A minibinder against the CRISPR-associated endoribonuclease Cas2

The starting design was a helical minibinder of 93 residues, set against Cas2 from Pseudomonadota. Every structure and outcome here came from computer modelling, with nothing measured at the bench.

Target sequence: MPLYVISYDLRAPNKDYQPLWDEMDRLGGHKPLQSVYFLNVNTAKAATLREHLAKFIDDNDQLIVVPFDDRPAHQKANSGTNDWINSNL

Starting binder sequence: MTKPEKKALAAGGEIQKALNKLYSEISEAKPSEEKVKEFRKNLKKIEKMIKNAKKETKKHGLKEPPFFSIENFERNVKKIEKKIEEFEKKAKQ

Backbone model:
Amino acid sequence: MPLYVISYDLRAPNKDYQPLWDEMDRLGGHKPLQSVYFLNVNTAKAATLREHLAKFIDDNDQLIVVPFDDRPAHQKANSGTNDWINSNL
Amino acid sequence: MTKPEKKALAAGGEIQKALNKLYSEISEAKPSEEKVKEFRKNLKKIEKMIKNAKKETKKHGLKEPPFFSIENFERNVKKIEKKIEEFEKKAKQ
């Protein structure tokens, strides 16, 4: 029952990334930091989530998907981060 | 992804967003009995969404919505029930 943290570096200046943001929102994600999302998706393999998200980014973009099941520590994360963790952990 | 799977995924996402939103609203609200009634009404609405999602996934031969777990939804409902109970105690002071 892991949660996922996703970090990315988007490198296509002419690409519209709104479809990526829309997909993160559709999945009920929360953005704790500038280039990071938390997701609560039911998959045993981080690779499955990575393959899904890769459809929304450019071939040159960077993406990492990391499972977690312990409470993350954070400093000055965006508003609502603790509520999201408390609701989904 | 098939059309039934896409529909189930969308329904699961709406449930997840509704759970997240309700949890946050309870955290931010000032205690009041009016809000308790509102939160319980919204939780019942989410419970109905979960029940409908279970029915629709079974109807189309799916076990669960893609990327979501009914068990996790039901666990989150129980968390919100407890949170509303705590909120209600504060509202009655």
């Amino acid at each position: 029952m892991p949660l996922y943290v996703i970090s990315y570096d988007l490198r296509a200046p002419n690409k519209d990334y709104q479809p990526l943001w829309d997909e993160m929102d559709r999945l009920g994600g929360h953005k704790p930091l500038q280039s990071v999302y938390f997701l609560n998706v039911n998959t045993a393999k981080a690779a499955t989530l990575r393959e899904h998200l890769a459809k929304f980014i450019d071939d040159n973009d960077q993406l990492i998907v990391v499972p977690f099941d312990d409470r993350p520590a954070h400093q000055k994360a965006n508003s609502g981060t603790n509520d999201w963790i408390n609701s989904n952990l | 992804m098939t059309k039934p799977e896409k529909k189930a995924l969308a329904a699961g996402g709406e449930i997840q967003k509704a759970l997240n939103k309700l949890y946050s609203e309870i955290s931010e609200a000032k205690p009041s009995e009016e809000k308790v009634k509102e939160f319980r009404k919204n939780l019942k609405k989410i419970e109905k969404m979960i029940k409908n999602a279970k029915k629709e996934t079974k109807k189309h031969g799916l076990k669960e919505p893609p990327f979501f777990s009914i068990e996790n939804f039901e666990r989150n409902v129980k968390k919100i029930e407890k949170k509303i109970e705590e909120f209600e105690k504060k509202a009655k002071q």

The binder's first helix ran from L9, against target R26, through Q16 and N20, both hydrogen-bonded to target N88, to Y23 and S27 beside target D83. Binder E28 also lay near D83, pairing like charges. A binder loop laid F67, F68 and S69 on the patch around target L27, V41, N42 and H52. From the third helix, K79 reached the backbone at the target's C-terminal end.

1. The mutant Y23→L scored far below the starting design. The tyrosine had rested against target D83, N86 and S87, and with leucine the binder could not be placed reliably. A short, branched side chain probably covered this shallow polar surface less well than a broad ring.

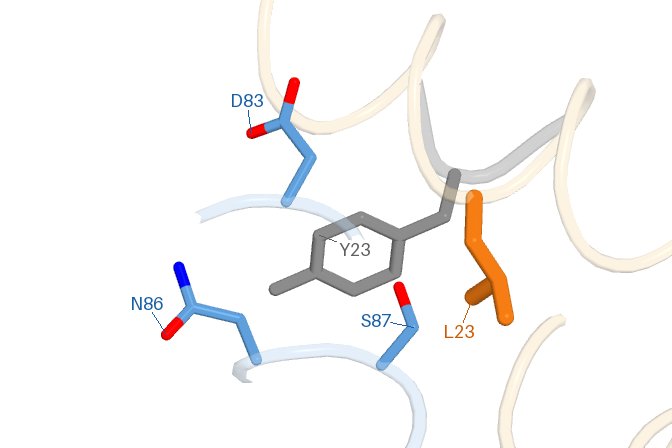
Y23→L beside target D83, N86 and S87, with the old side chain in gray, the new one in orange and target residues in blue. In every panel, a dashed line is a polar contact in that particular model; some don't hold up in repeat predictions, and the text doesn't count them.

2. K79→L scored below the starting design. The lysine in the third helix had hydrogen-bonded to the backbone of target N86 and L89. Leucine has no side-chain donor to offer those carbonyls, which may be why the predicted arrangement became uncertain.

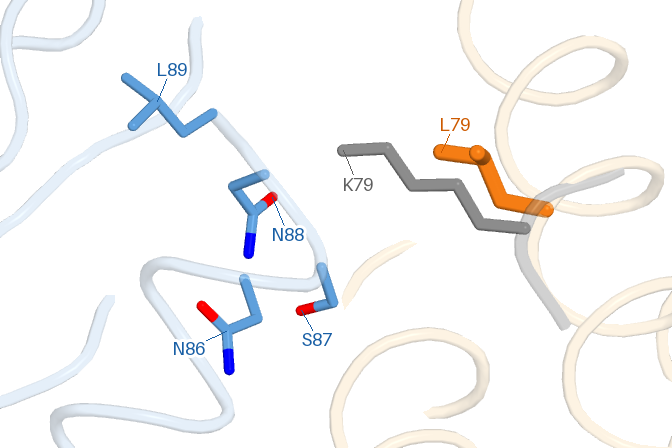
K79→L with target N86, S87, N88 and L89.

3. With F67→Y, the mutant scored far below the start. This loop phenylalanine had leaned on target V41 and H52 while its backbone bonded to that of N42. One added hydroxyl left no dependable model of the complex, suggesting little room or no polar partner at the ring's tip.

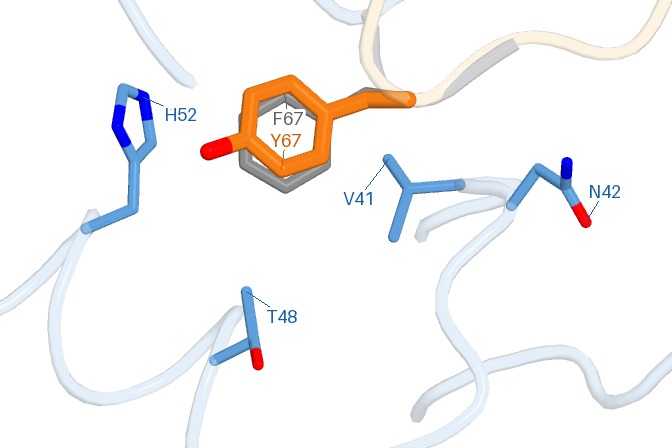
F67→Y overlaid on the earlier design's pose, with target V41, N42, T48 and H52.

4. N20→D also scored far below the start. In the first helix, the asparagine had bridged the backbone of target G28 and the side chain of N88. Aspartate keeps the shape but swaps a hydrogen-bond donor for a negative charge. The mutant's placement was uncertain, and the bridge plausibly needed that donor.

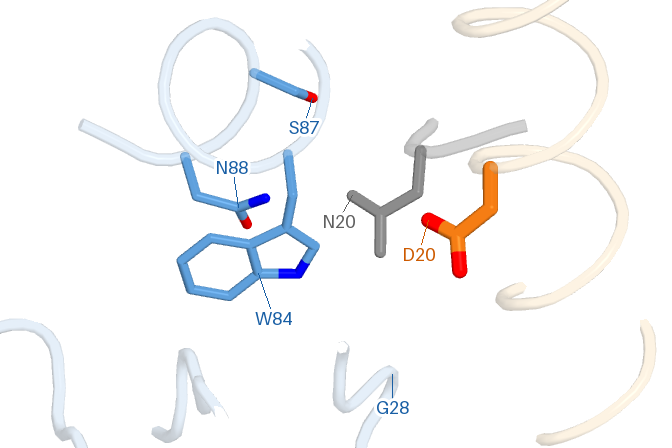
N20→D among target G28, W84, S87 and N88.

5. The replacement G13→D scored far below the starting design. The glycine had only grazed target R26, and although aspartate might in principle pair with an arginine, no trustworthy arrangement emerged. Perhaps the first helix passed too close to the target here to admit a charged side chain.

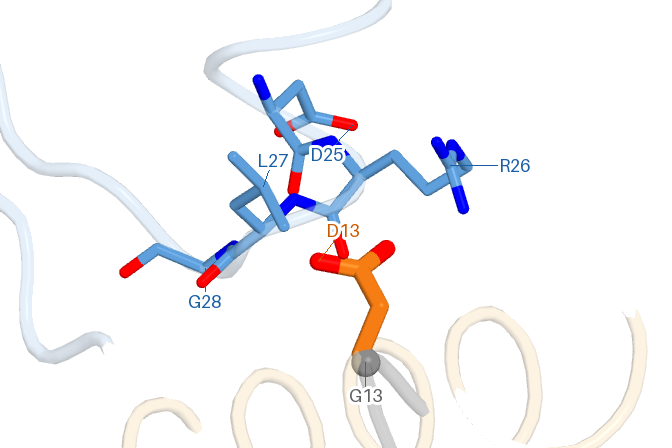
G13→D overlaid on the earlier design's pose, with target D25, R26, L27 and G28.

6. A mutant combining N20→H, Y23→K and S27→H scored far below the start. It altered the bridge between target G28 and N88, the ring on D83, N86 and S87, and the serine's hydrogen bond to D83. The complex was poorly defined, and the loss could not be assigned to any one replacement.

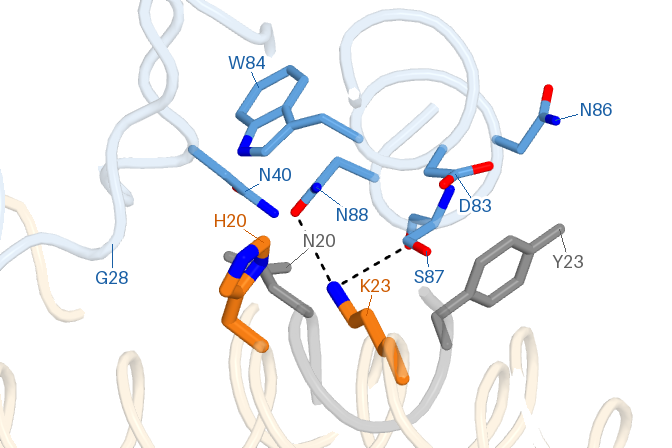
N20→H and Y23→K with target G28, N40, D83, W84, N86, S87 and N88.

7. N20→Q scored below the starting design. Glutamine retained the amide that had linked target G28 and N88 but carried it one carbon farther out, and the binder's position was again doubtful. Taken with the larger drop for aspartate, this suggested that both the amide and its reach mattered.

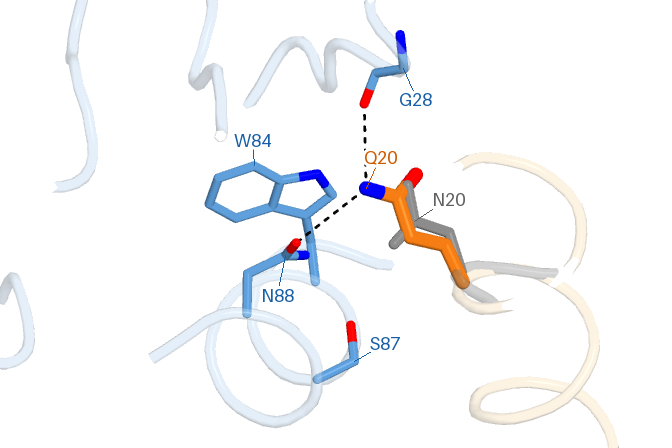
N20→Q near target G28, W84, S87 and N88.

8. Together, E64→L, F68→Y and S69→A scored far below the start. In the binder's loop, E64 had brushed target N42, F68 had lain against L27, and S69 had rested on N42. The mutant put a hydroxyl beside a leucine and removed two polar groups near an asparagine. Any of these could have caused its uncertain placement.

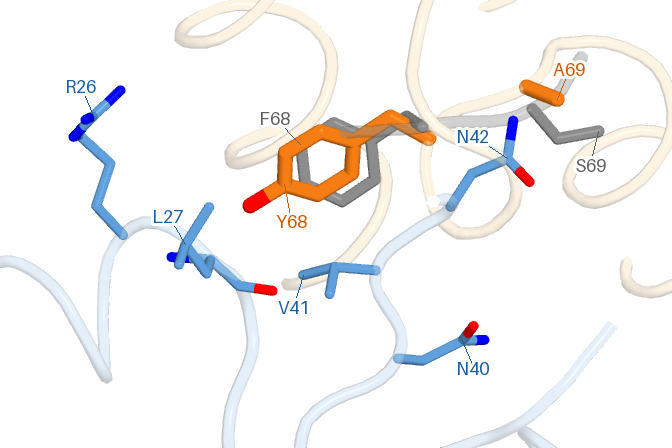
F68→Y and S69→A overlaid on the earlier design's pose, with target R26, L27, N40, V41 and N42.

9. For K79→E, the score fell far below that of the start. Lysine's bonds to the backbone of target N86 and L89 gave way to an unresolved interface. Carbonyls at the end of a helix favor a positive neighbor, so repulsion could explain why glutamate fared even worse than leucine.

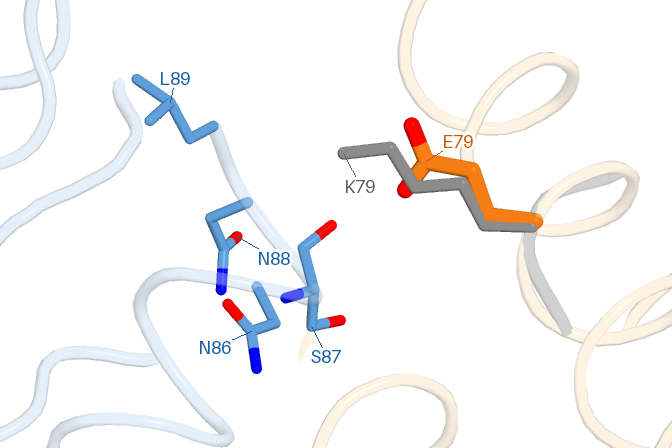
K79→E overlaid on the earlier design's pose, with target N86, S87, N88 and L89.

10. The mutant with Y23→L, S24→T and F68→A scored far below the start. It removed the rings lying on target D83, N86 and S87 and on L27, and enlarged a serine at the fringe of D83. No reliable complex was predicted. Because Y23→L alone had already done comparable harm, little could be learned about the other two.

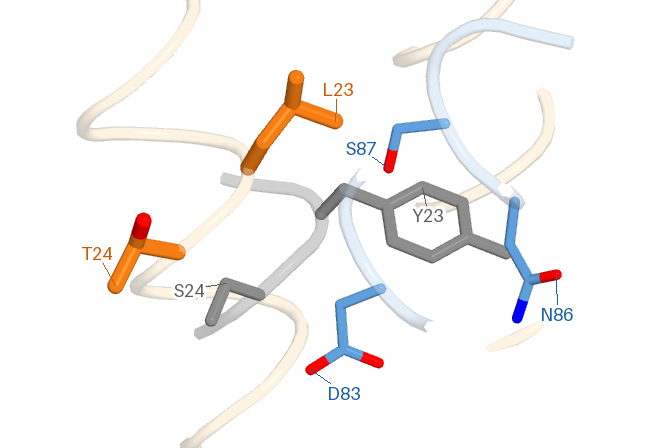
Y23→L and S24→T beside target D83, N86 and S87.

11. N76→R scored far above the starting design and became the best design so far. From the third helix, asparagine had made only glancing contact with target N40, S87 and N88. Arginine lay along N88 and hydrogen-bonded to it, as well as to the side chain and backbone of S87. Its length and multiple donors seemed well suited to this polar helix end. Meanwhile, binder Q16 moved its hydrogen bond from target N88 to the backbone of N40, and binder F67 picked up target T43.

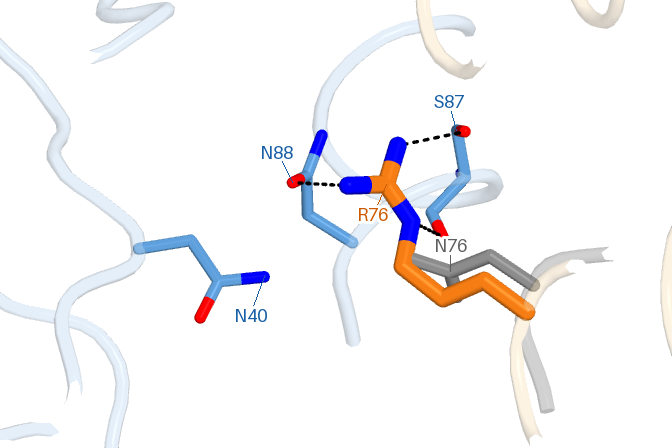
N76→R with target N40, S87 and N88.

12. Y23→M, made in the design carrying R76, scored below the best design so far. Tyrosine had covered target N86 and S87 here, whereas methionine met only S87. Binder S24 gained a hydrogen bond to target D83 and binder F67 reached target L27, while binder E64 lost a bond to target N42. As with leucine, the ring's breadth appeared to be missed, and tyrosine stayed.

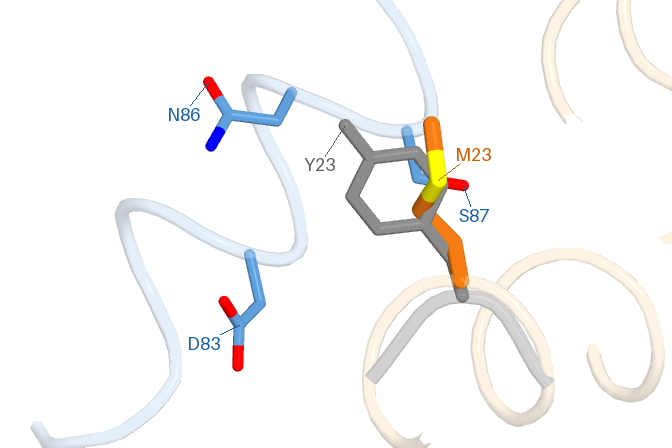
Y23→M near target D83, N86 and S87.

13. N72→D scored above the best design so far and was carried forward with R76. Both side chains sat against target M1 from the third helix, but aspartate added a hydrogen bond to target N40, whose amide can donate to a carboxylate. Binder F67 also reached target L27, S69 met M1, and R75 bonded to the backbone of N88, although E64 lost its bond to N42. The exchange that had hurt at position 20 helped here, probably because this site called for an acceptor.

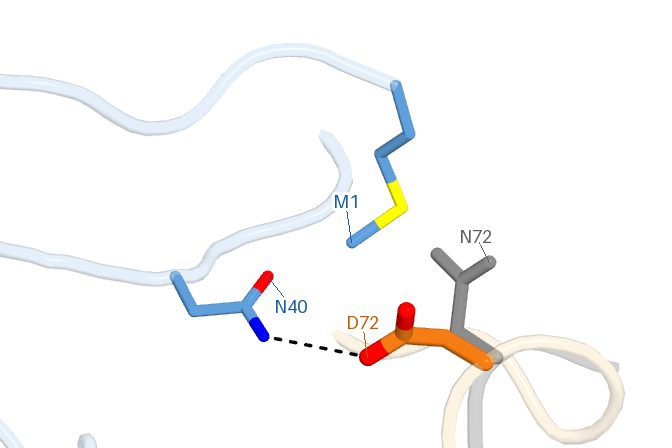
N72→D with target M1 and N40.

14. A10→E scored about level with the best design so far and was not kept. The alanine in the first helix had made no lasting contact, and glutamate formed a salt bridge with target R26. The new pair brought no clear gain, possibly because an exposed salt bridge must compete with water.

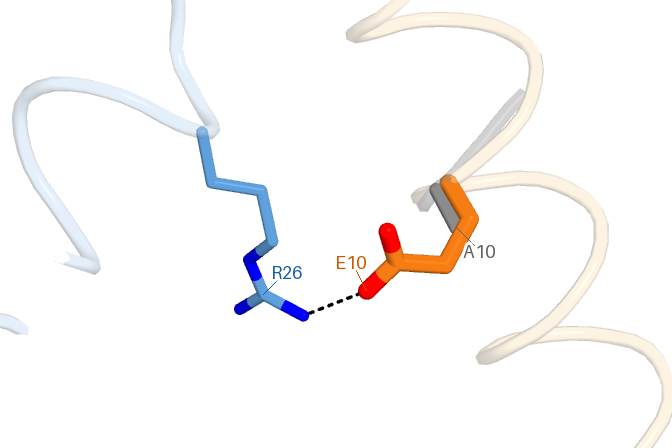
A10→E beside target R26.

15. The combination of K6→E, A10→E and L19→M scored above the best design so far, and all three were kept. In the first helix, K6 and A10 had lacked persistent contacts. E6 now formed the salt bridge with target R26, which E10 only skimmed and binder L9 no longer leaned on. M19, like the leucine before it, just grazed target S87. Exchanging a positive charge for a negative one near an arginine was a plausible benefit, but neither K6→E nor L19→M was tested alone.

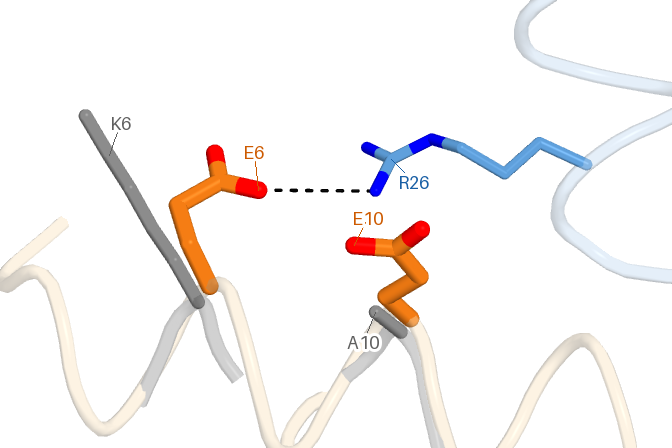
K6→E and A10→E with target R26.

16. K17→I scored much the same as the best design so far and was set aside. The lysine in the first helix had been at the margins of target D25, R26 and G28, and isoleucine settled against R26. That closer contact brought no evident advantage.

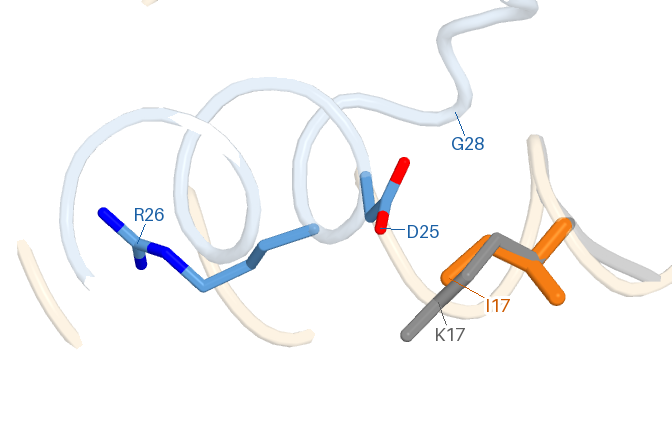
K17→I near target D25, R26 and G28.

The best design overall was mutant 15, carrying K6→E, A10→E, L19→M, N72→D and N76→R. It scored far above the start, with a confidently predicted interface.

Final binder sequence: MTKPEEKALEAGGEIQKAMNKLYSEISEAKPSEEKVKEFRKNLKKIEKMIKNAKKETKKHGLKEPPFFSIEDFERRVKKIEKKIEEFEKKAKQ

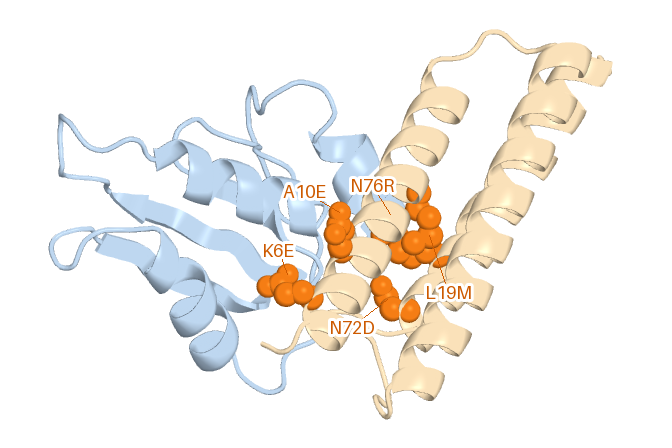
The final complex, with the target in pale blue, the binder in pale orange and the side chains that differ from the start as orange spheres.

For this target, the predictions favored long, positive hydrogen-bond donors around its C-terminal residues N86 to L89, supplied by binder R75, R76 and K79. They favored an acceptor at binder position 72 facing target N40, asparagine at 20 bridging target G28 and N88, and tyrosine at 23 over target N86 and S87. Binder F67 and F68 supplied nonpolar rings for the patch at target L27 and V41, while Q16 and S27 added hydrogen bonds. Negative charge near target R26 was favored only within a combination. The changes to avoid, on these predictions, were acids at binder positions 13, 20 and 79, leucine at 79, a longer amide at 20, a hydroxyl on the ring at 67, and leucine or methionine in place of the ring at 23.